# Tuning a minibinder against a DUF484 protein

The site posed a problem of mixed chemistry: isoleucine, proline and aromatic side chains lay beside arginines, an asparagine and an aspartate. A binder had to cover the nonpolar surface while accommodating the polar groups around it. The target was a DUF484 domain-containing protein from Aquaspirillaceae, possibly just one domain of it, and the binder had 69 residues. All structures were computed, and whether a swap strengthened, weakened or maintained binding was likewise calculated, not measured.

Target sequence: MTASEVAAYLEAHPEFFDQHSELLASVRVPHPQSDYAVPLVERQVLALRDKNRQLGAKMTQLIRFGERNDQIITRLHALSIRLVRTLDARDAVQTTLSSLERDFDITHAGLRLWGSGTDHDSLTDWHANDVRLPIIARNLTQPYAGPFAPDHIIDWFSRDPVMQSFGQVALRRDSGEAFGLLVLASLDSYRFTTDMETDYLANLGELLSAALMRTLSMH

Starting binder: MTPEEIIDLMSEEDQKVIRKALKDLKRQIEIYQDIHNGKMDPKDFLMLLLYDYSDEGKGVAERIEEKFS

Co-folded model of the target and the binder:
Amino acid sequence: MTASEVAAYLEAHPEFFDQHSELLASVRVPHPQSDYAVPLVERQVLALRDKNRQLGAKMTQLIRFGERNDQIITRLHALSIRLVRTLDARDAVQTTLSSLERDFDITHAGLRLWGSGTDHDSLTDWHANDVRLPIIARNLTQPYAGPFAPDHIIDWFSRDPVMQSFGQVALRRDSGEAFGLLVLASLDSYRFTTDMETDYLANLGELLSAALMRTLSMH
Amino acid sequence: MTPEEIIDLMSEEDQKVIRKALKDLKRQIEIYQDIHNGKMDPKDFLMLLLYDYSDEGKGVAERIEEKFS
């Protein structure tokens, strides 16, 4: 009887080991990591324990990721409710900056606005006088999170100590035209990284853009 | 004559200025490429470099915008 015939028989008769349970318990197979054989059941148990540990670790990761995402969504939702209640553009900006500090633990933020409809007296503190900013913003098709910003943007923040990471998001009209730039900064080089989800930066920019377009009656 | 050979003929002061300018330009290019994932419009990139580099560059950029905006 050949090995192939034995294999074919066992494949065709899955009940064999139910009927010969003593053989199942006594069969020994080579261990991938050792010089000696172990019972087939013991090898299966070791493999299942390792798989269980791997699944447990993945499950813990997914739970922690889900908890972080839920916190971000809750904070964005709270901000959107506060922004809907704002009566003017200055209030919308100040509400956003306050929420960034209190809810997102972001204490270094800068904003610059430009273009038609943004020259309102209440926004003087945030009006851009640097023609480079519209150029940068229109090329920023996705939010940036990383270690870099142009030197003239780094100058928005303290240089003693120097900021180590930046989030950059364009504010856009319904047409897609950029009318503002929101820059977030941190002394922690890991606060804004390319491995971080930038979806909340995009949502934040969309919320502030919508609030400003509403309060300034622009589209 | 290679660009490096031309630089070597300059005074030590002028060599310092040129080598610093090239290093600063390379750094600025790398920063903008990282931020925009290499997808910045080439005309916009030129304008940013002109505005970033000197009072003369700002003047050139302003004249370009006046003429073609």
């Amino acid at each position: 009887m050949t090995a192939s015939e034995v294999a074919a028989y066992l494949e065709a008769h899955p009940e064999f080991f139910d009927q010969h349970s003593e053989l199942l318990a006594s069969v020994r197979v080579p261990h991938p990591q050792s010089d000696y054989a172990v019972p087939l059941v013991e090898r299966q148990v070791l493999a299942l324990r390792d798989k269980n540990r791997q699944l447990g670790a993945k499950m813990t990761q997914l739970i922690r990721f889900g908890e972080r995402n839920d916190q971000i969504i809750t904070r964005l939702h709270a901000l959107s409710i506060r922004l809907v209640r704002t009566l003017d553009a200055r209030d919308a900006v100040q509400t956003t900056l306050s929420s960034l500090e209190r809810d997102f633990d972001i204490t270094h933020a800068g904003l610059r606005l430009w273009g038609s409809g943004t020259d309102h007296d209440s926004l003087t503190d945030w009006h851009a006088n640097d023609v480079r900013l519209p150029i940068i913003a229109r090329n920023l098709t996705q939010p940036y999170a990383g270690p870099f910003a142009p030197d003239h943007i780094i100058d928005w923040f303290s240089r003693d100590p120097v900021m180590q990471s930046f989030g950059q998001v364009a504010l856009r009209r319904d047409s897609g035209e950029a009318f503002g730039l929101l820059v977030l900064a941190s002394l922690d080089s890991y606060r804004f990284t390319t491995d971080m989800e930038t979806d909340y930066l995009a949502n934040l920019g969309e919320l502030l853009s919508a609030a400003l377009m509403r309060t300034l009656s622009m589209h | 004559m290679t660009p490096e050979e031309i630089i070597d003929l300059m005074s030590e002061e002028d060599q310092k200025v040129i080598r610093k300018a090239l290093k600063d330009l390379k750094r600025q290019i790398e920063i903008y490429q990282d931020i925009h994932n290499g997808k910045m419009d080439p005309k916009d990139f030129l304008m940013l470099l002109l505005y970033d580099y000197s009072d003369e560059g700002k003047g050139v950029a302003e004249r370009i915008e006046e003429k073609f905006s």

The binder faced the target with helices 3 and 4 and the loop between them. Each step altered the baseline, meaning the best design so far.

## 1. I31V/D44N/L48R

I31V/D44N/L48R ranked far worse and was discarded. In the baseline, binder Ile31 rested on target Phe148, Asp44 formed a salt bridge with target Arg138, and Leu48 lay against target Arg132, Ile135 and Ile136. The variant had no reliable pose. Lost charge pairing or an arginine forced among isoleucines could have been responsible, but the swaps were not separated.

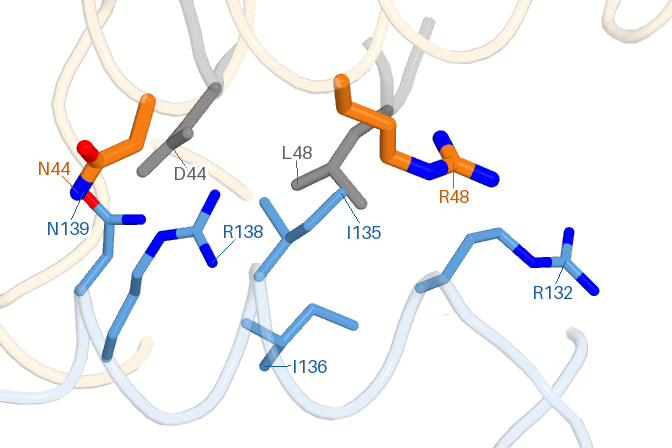
L48R and D44N, overlaid on the earlier pose near target Arg132, Ile135, Ile136, Arg138 and Asn139, with old side chains gray, new ones orange and target residues blue. Here and below, any dashes link polar atoms that lie close in one sampled model; the text goes by what most predictions agree on, which may be fewer bonds.

## 2. M40T/D44E/D52F

Predicted affinity decreased sharply with M40T/D44E/D52F. Binder Met40 had touched target Asn139 from the loop, while Asp44 and Asp52 on helix 4 had paired with target Arg138 and Arg132. The swaps shortened the loop side chain, lengthened one acid and removed the other. Without a trustworthy model of the complex, none could be singled out.

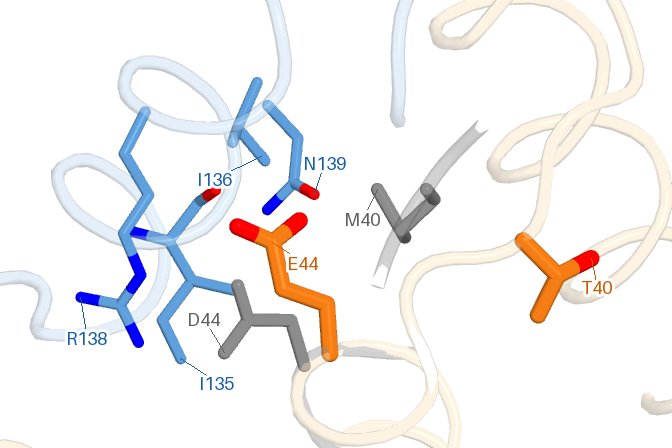
D44E and M40T on the earlier pose, beside target Ile135, Ile136, Arg138 and Asn139.

## 3. D44F/L48W/Y51I

D44F/L48W/Y51I was predicted to be strongly deleterious, and its placement on the target was uncertain. All the swaps fell on the contact face of helix 4, where binder Tyr51 had covered target Val131 and Arg132. Large rings at positions 44 and 48 may have crowded the opposing helix, and Phe44 could not pair with target Arg138.

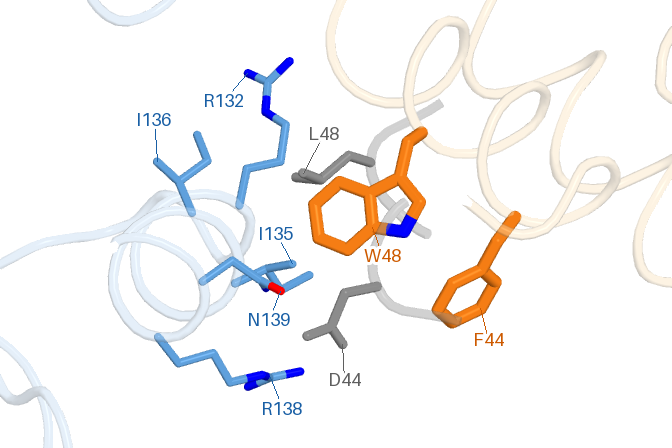
D44F and L48W superimposed on the earlier pose, with target Arg132, Ile135, Ile136, Arg138 and Asn139.

## 4. R27K

R27K was predicted to be neutral, so the baseline kept arginine. On helix 3, binder Arg27 had formed a salt bridge with target Asp151, whereas lysine only grazed it. A nearby positive charge may have been enough without close pairing.

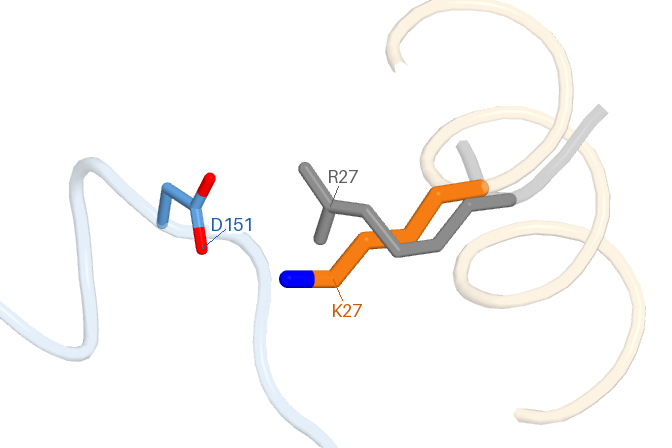
R27K beside target Asp151.

## 5. E30I/D34E/G59E

E30I/D34E/G59E was predicted to bind more tightly and became the baseline. Binder Glu34 stayed against target Phe148 but lacked the hydrogen bond that Asp34 had made to target Tyr144. Binder Ile31 additionally reached target Pro150. Positions 30 and 59, on helices 3 and 5, made no lasting target contact before or after. Replacing glycine might have steadied helix 5, but no swap could be credited individually.

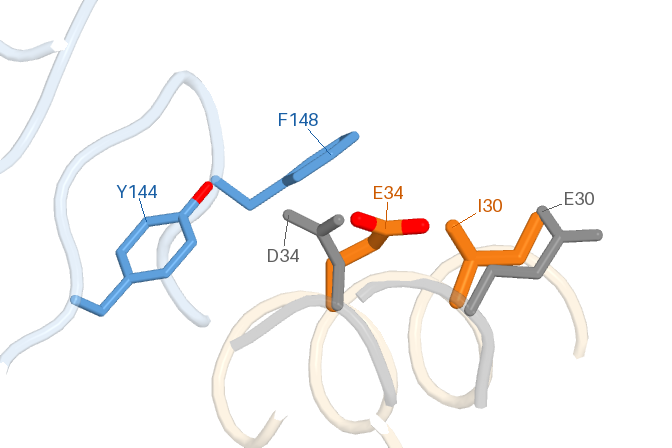
D34E and E30I, shown with target Tyr144 and Phe148.

## 6. I31F

The lone swap I31F was predicted to diminish binding greatly. Binder Ile31 had fitted against target Phe148 and Pro150, while the phenylalanine variant found no dependable pose. The ring was probably too bulky or too flat for that space, despite being nonpolar.

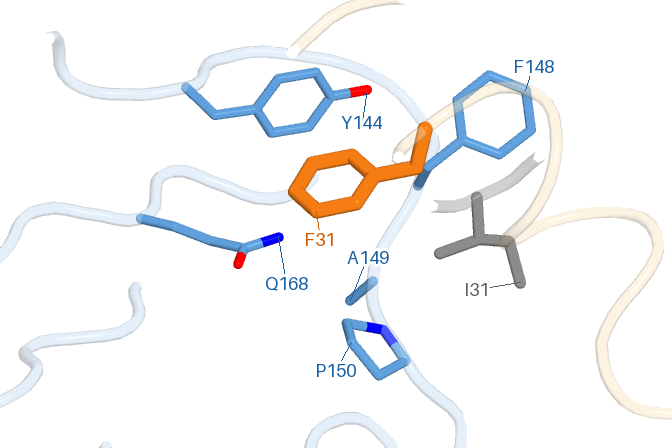
I31F laid onto the earlier pose among target Tyr144, Phe148, Ala149, Pro150 and Gln168.

## 7. D44N

D44N ranked far below the baseline. Binder Asn44 still touched target Ile135 and Asn139, but the salt bridge to Arg138 became a hydrogen bond, and the hydrogen bond to Asn139 disappeared. Since asparagine is nearly the same size as aspartate, the result pointed to a need for the charged carboxylate.

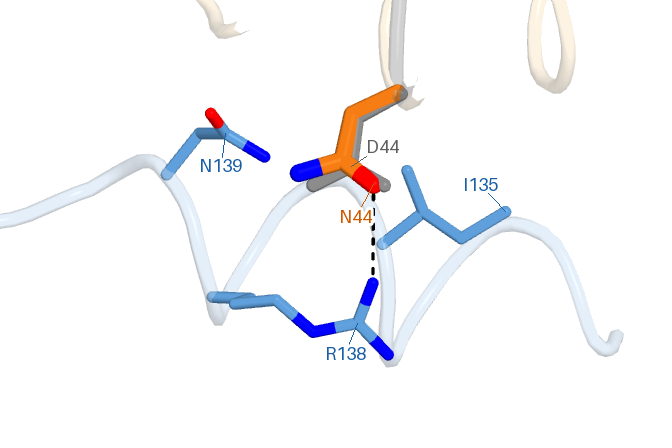
D44N with target Ile135, Arg138 and Asn139.

## 8. L48R/D52G/E65I

With L48R/D52G/E65I, predicted affinity decreased steeply and no convincing complex emerged. Binder Leu48 and Asp52 had both engaged target Arg132, by packing and by charge respectively, while Glu65 on helix 5 had no stable contact. Adding a positive charge there while deleting a negative one plausibly caused repulsion, although glycine could also have loosened helix 4.

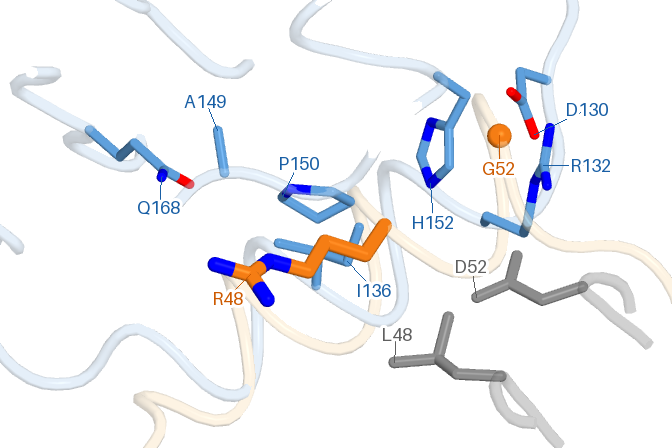
L48R and D52G on the earlier pose, near target Arg132, Ile136 and His152.

## 9. M40F/D52F/E65M

M40F/D52F/E65M was predicted to bind much more weakly. Phenylalanines replaced the binder methionine touching target Asn139 and the aspartate paired with target Arg132, and the pose could not be resolved. Every variant lacking Asp52 had now fared badly, which suggested that its charge mattered, though other swaps always came with it.

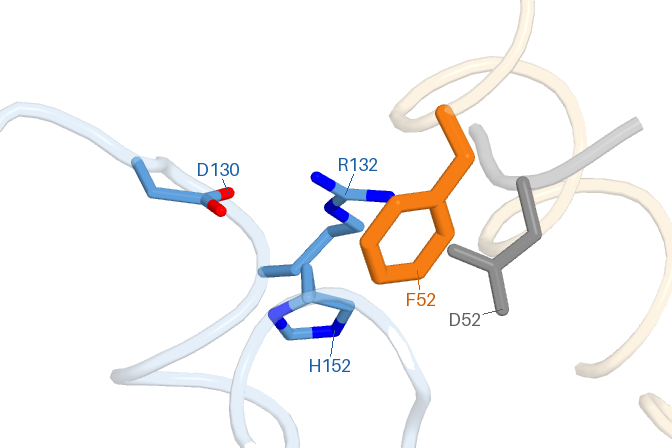
D52F overlaid on the earlier pose, with target Asp130, Arg132 and His152.

## 10. R27E/D41E/L48I

R27E/D41E/L48I ranked worse. Binder Glu27 no longer engaged target Asp151, whose charge it now shared. Glu41 retained the backbone hydrogen bond to target Asn139, but Ile48 touched only Ile135, giving up Arg132 and Ile136.

Elsewhere, binder Ile31 left target Pro150 and Tyr51 left Ile135. Binder Glu62 and Glu65 reached target Val131, and Glu65 paired with Arg138, yet these additions apparently did not offset the losses.

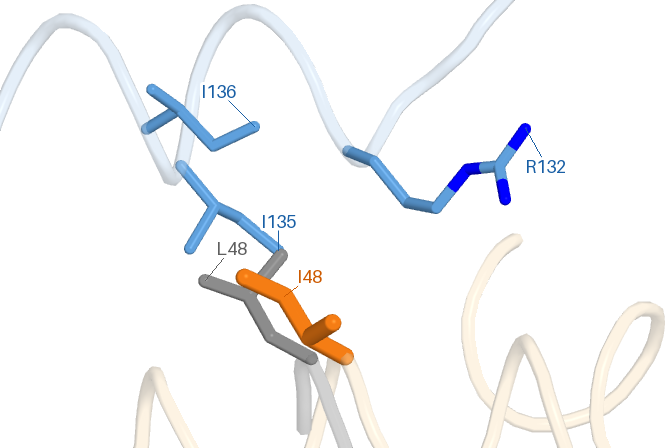
L48I against target Arg132, Ile135 and Ile136.

## 11. R27N

On its own, R27N was predicted to be deleterious. The short, uncharged binder Asn27 lost touch with target Asp151. Given that lysine had been tolerated on the earlier baseline, this position seemed to favor a long, positive side chain.

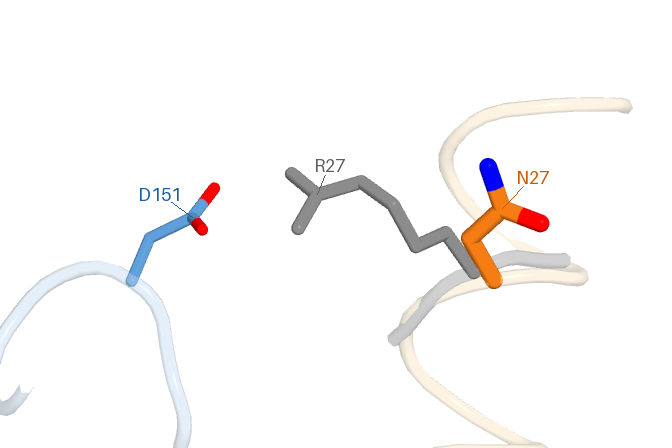
R27N and target Asp151.

## 12. R27F/L48G/Y51F

R27F/L48G/Y51F was predicted to diminish binding severely, leaving no credible pose. The binder lost its charge opposite target Asp151, the leucine covering target Ile135 and Ile136, and the hydroxyl of the tyrosine beside target Val131. Stripping out the leucine was a likely contributor, but the effect of Y51F alone remained unknown.

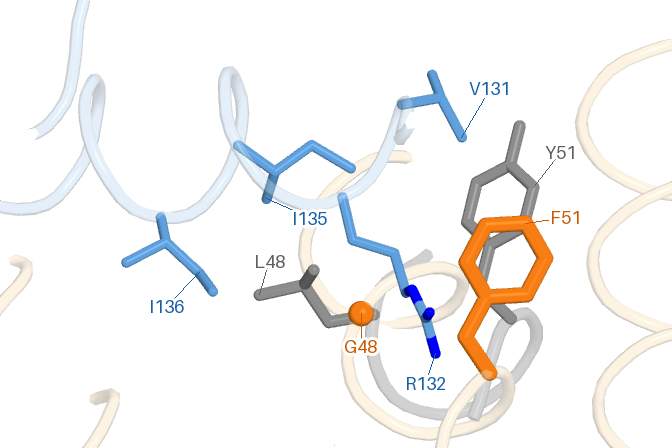
Y51F and L48G, with target Val131, Arg132, Ile135 and Ile136.

## 13. Y32F/I35L/L48S

Y32F/I35L/L48S ranked far worse. Binder Tyr32 had spanned target Ile136 and Pro150, and Ile35 had nestled against target Tyr144, Phe148, Ala149 and Pro150. Both received fairly conservative replacements, whereas Ser48 put a small polar group opposite the target's isoleucines. The modelled complex was too uncertain to show which contacts survived.

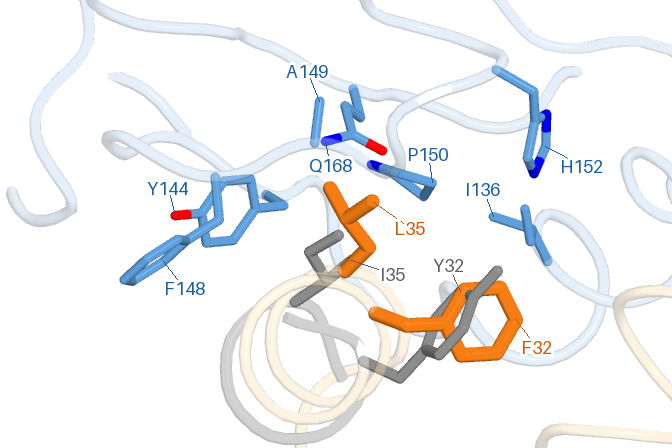
I35L and Y32F on the earlier pose, near target Ile136, Tyr144, Phe148, Ala149 and Pro150.

## 14. L48Y

L48Y was predicted to bind more weakly. Binder Tyr48 kept the leucine's partners and added a hydrogen bond to target His152, while Asp52 gained packing against target Arg132. However, binder Tyr32 lost target Pro150 and Met40 lost Asn139. The larger ring may have gained local contacts at the expense of the wider fit.

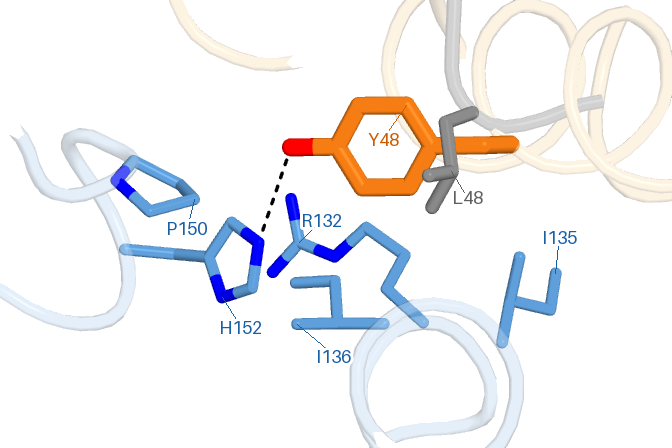
L48Y among target Arg132, Ile135, Ile136, Pro150 and His152.

## 15. I35F

I35F brought a large decrease in predicted affinity. Of the isoleucine's target partners, binder Phe35 retained only Tyr144, losing Phe148, Ala149 and Pro150. Neighboring binder His36 also lost a hydrogen bond to the backbone of target Ile136. The ring apparently could not settle where the compact, branched side chain had.

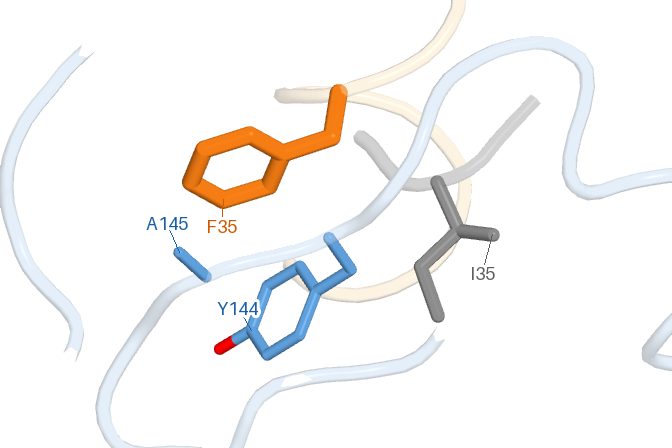
I35F near target Tyr144 and Ala145, with the old binder laid onto the new pose.

## 16. N37A

N37A was predicted to boost binding greatly and became the baseline. Neither residue at this binder loop position made sustained contact with the target. Elsewhere, binder Met47 gained packing on target Ile135, and Lys43 came close to the like-charged target Arg138. These contacts did not explain so large a gain. Alanine might have favored a better loop conformation just after helix 3.

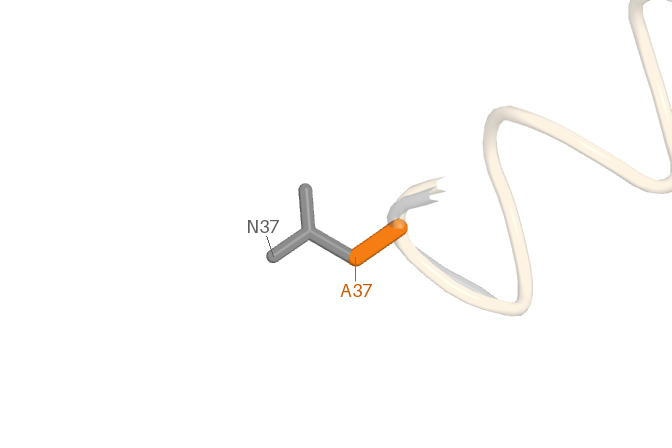
N37A, with no target residue close enough to be drawn.

## The resulting design

The best design carried E30I/D34E/N37A/G59E. It ranked far better than the start, and its interface was predicted with confidence.

Final binder: MTPEEIIDLMSEEDQKVIRKALKDLKRQIIIYQEIHAGKMDPKDFLMLLLYDYSDEGKEVAERIEEKFS

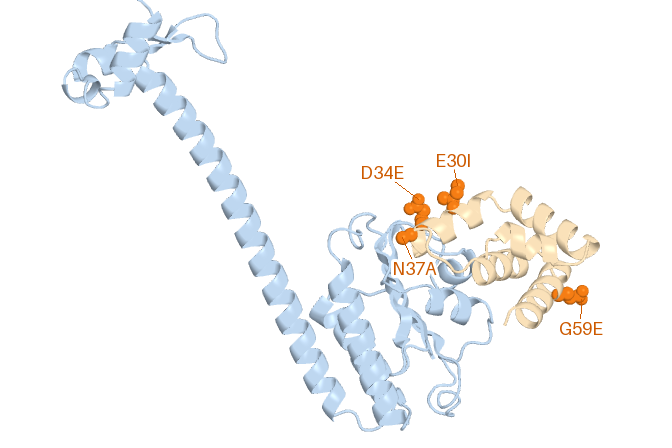
The whole final complex, with the target pale blue, the binder pale orange and side chains that differ from the start as orange spheres.

## What this target wants

The predictions favored compact, branched nonpolar side chains in the center: binder Ile31 and Ile35 against target Phe148, Ala149 and Pro150, and Leu48 against target Ile135 and Ile136. Binder Tyr32, His36, Met47 and Tyr51 extended this packing, although none was tested alone.

Around that core, the models favored complementary charge. The clearest case was binder Asp44 opposite target Arg138, followed by arginine or lysine at position 27 opposite target Asp151. Support for binder Asp52 opposite target Arg132 came only from combined swaps.

The predictions argued against aromatic rings at binder positions 31, 35 and 48, and against neutralizing positions 27 or 44, even when a swap added a hydrogen bond. They also favored alanine over asparagine at position 37, so positions that do not touch the target deserve attention too.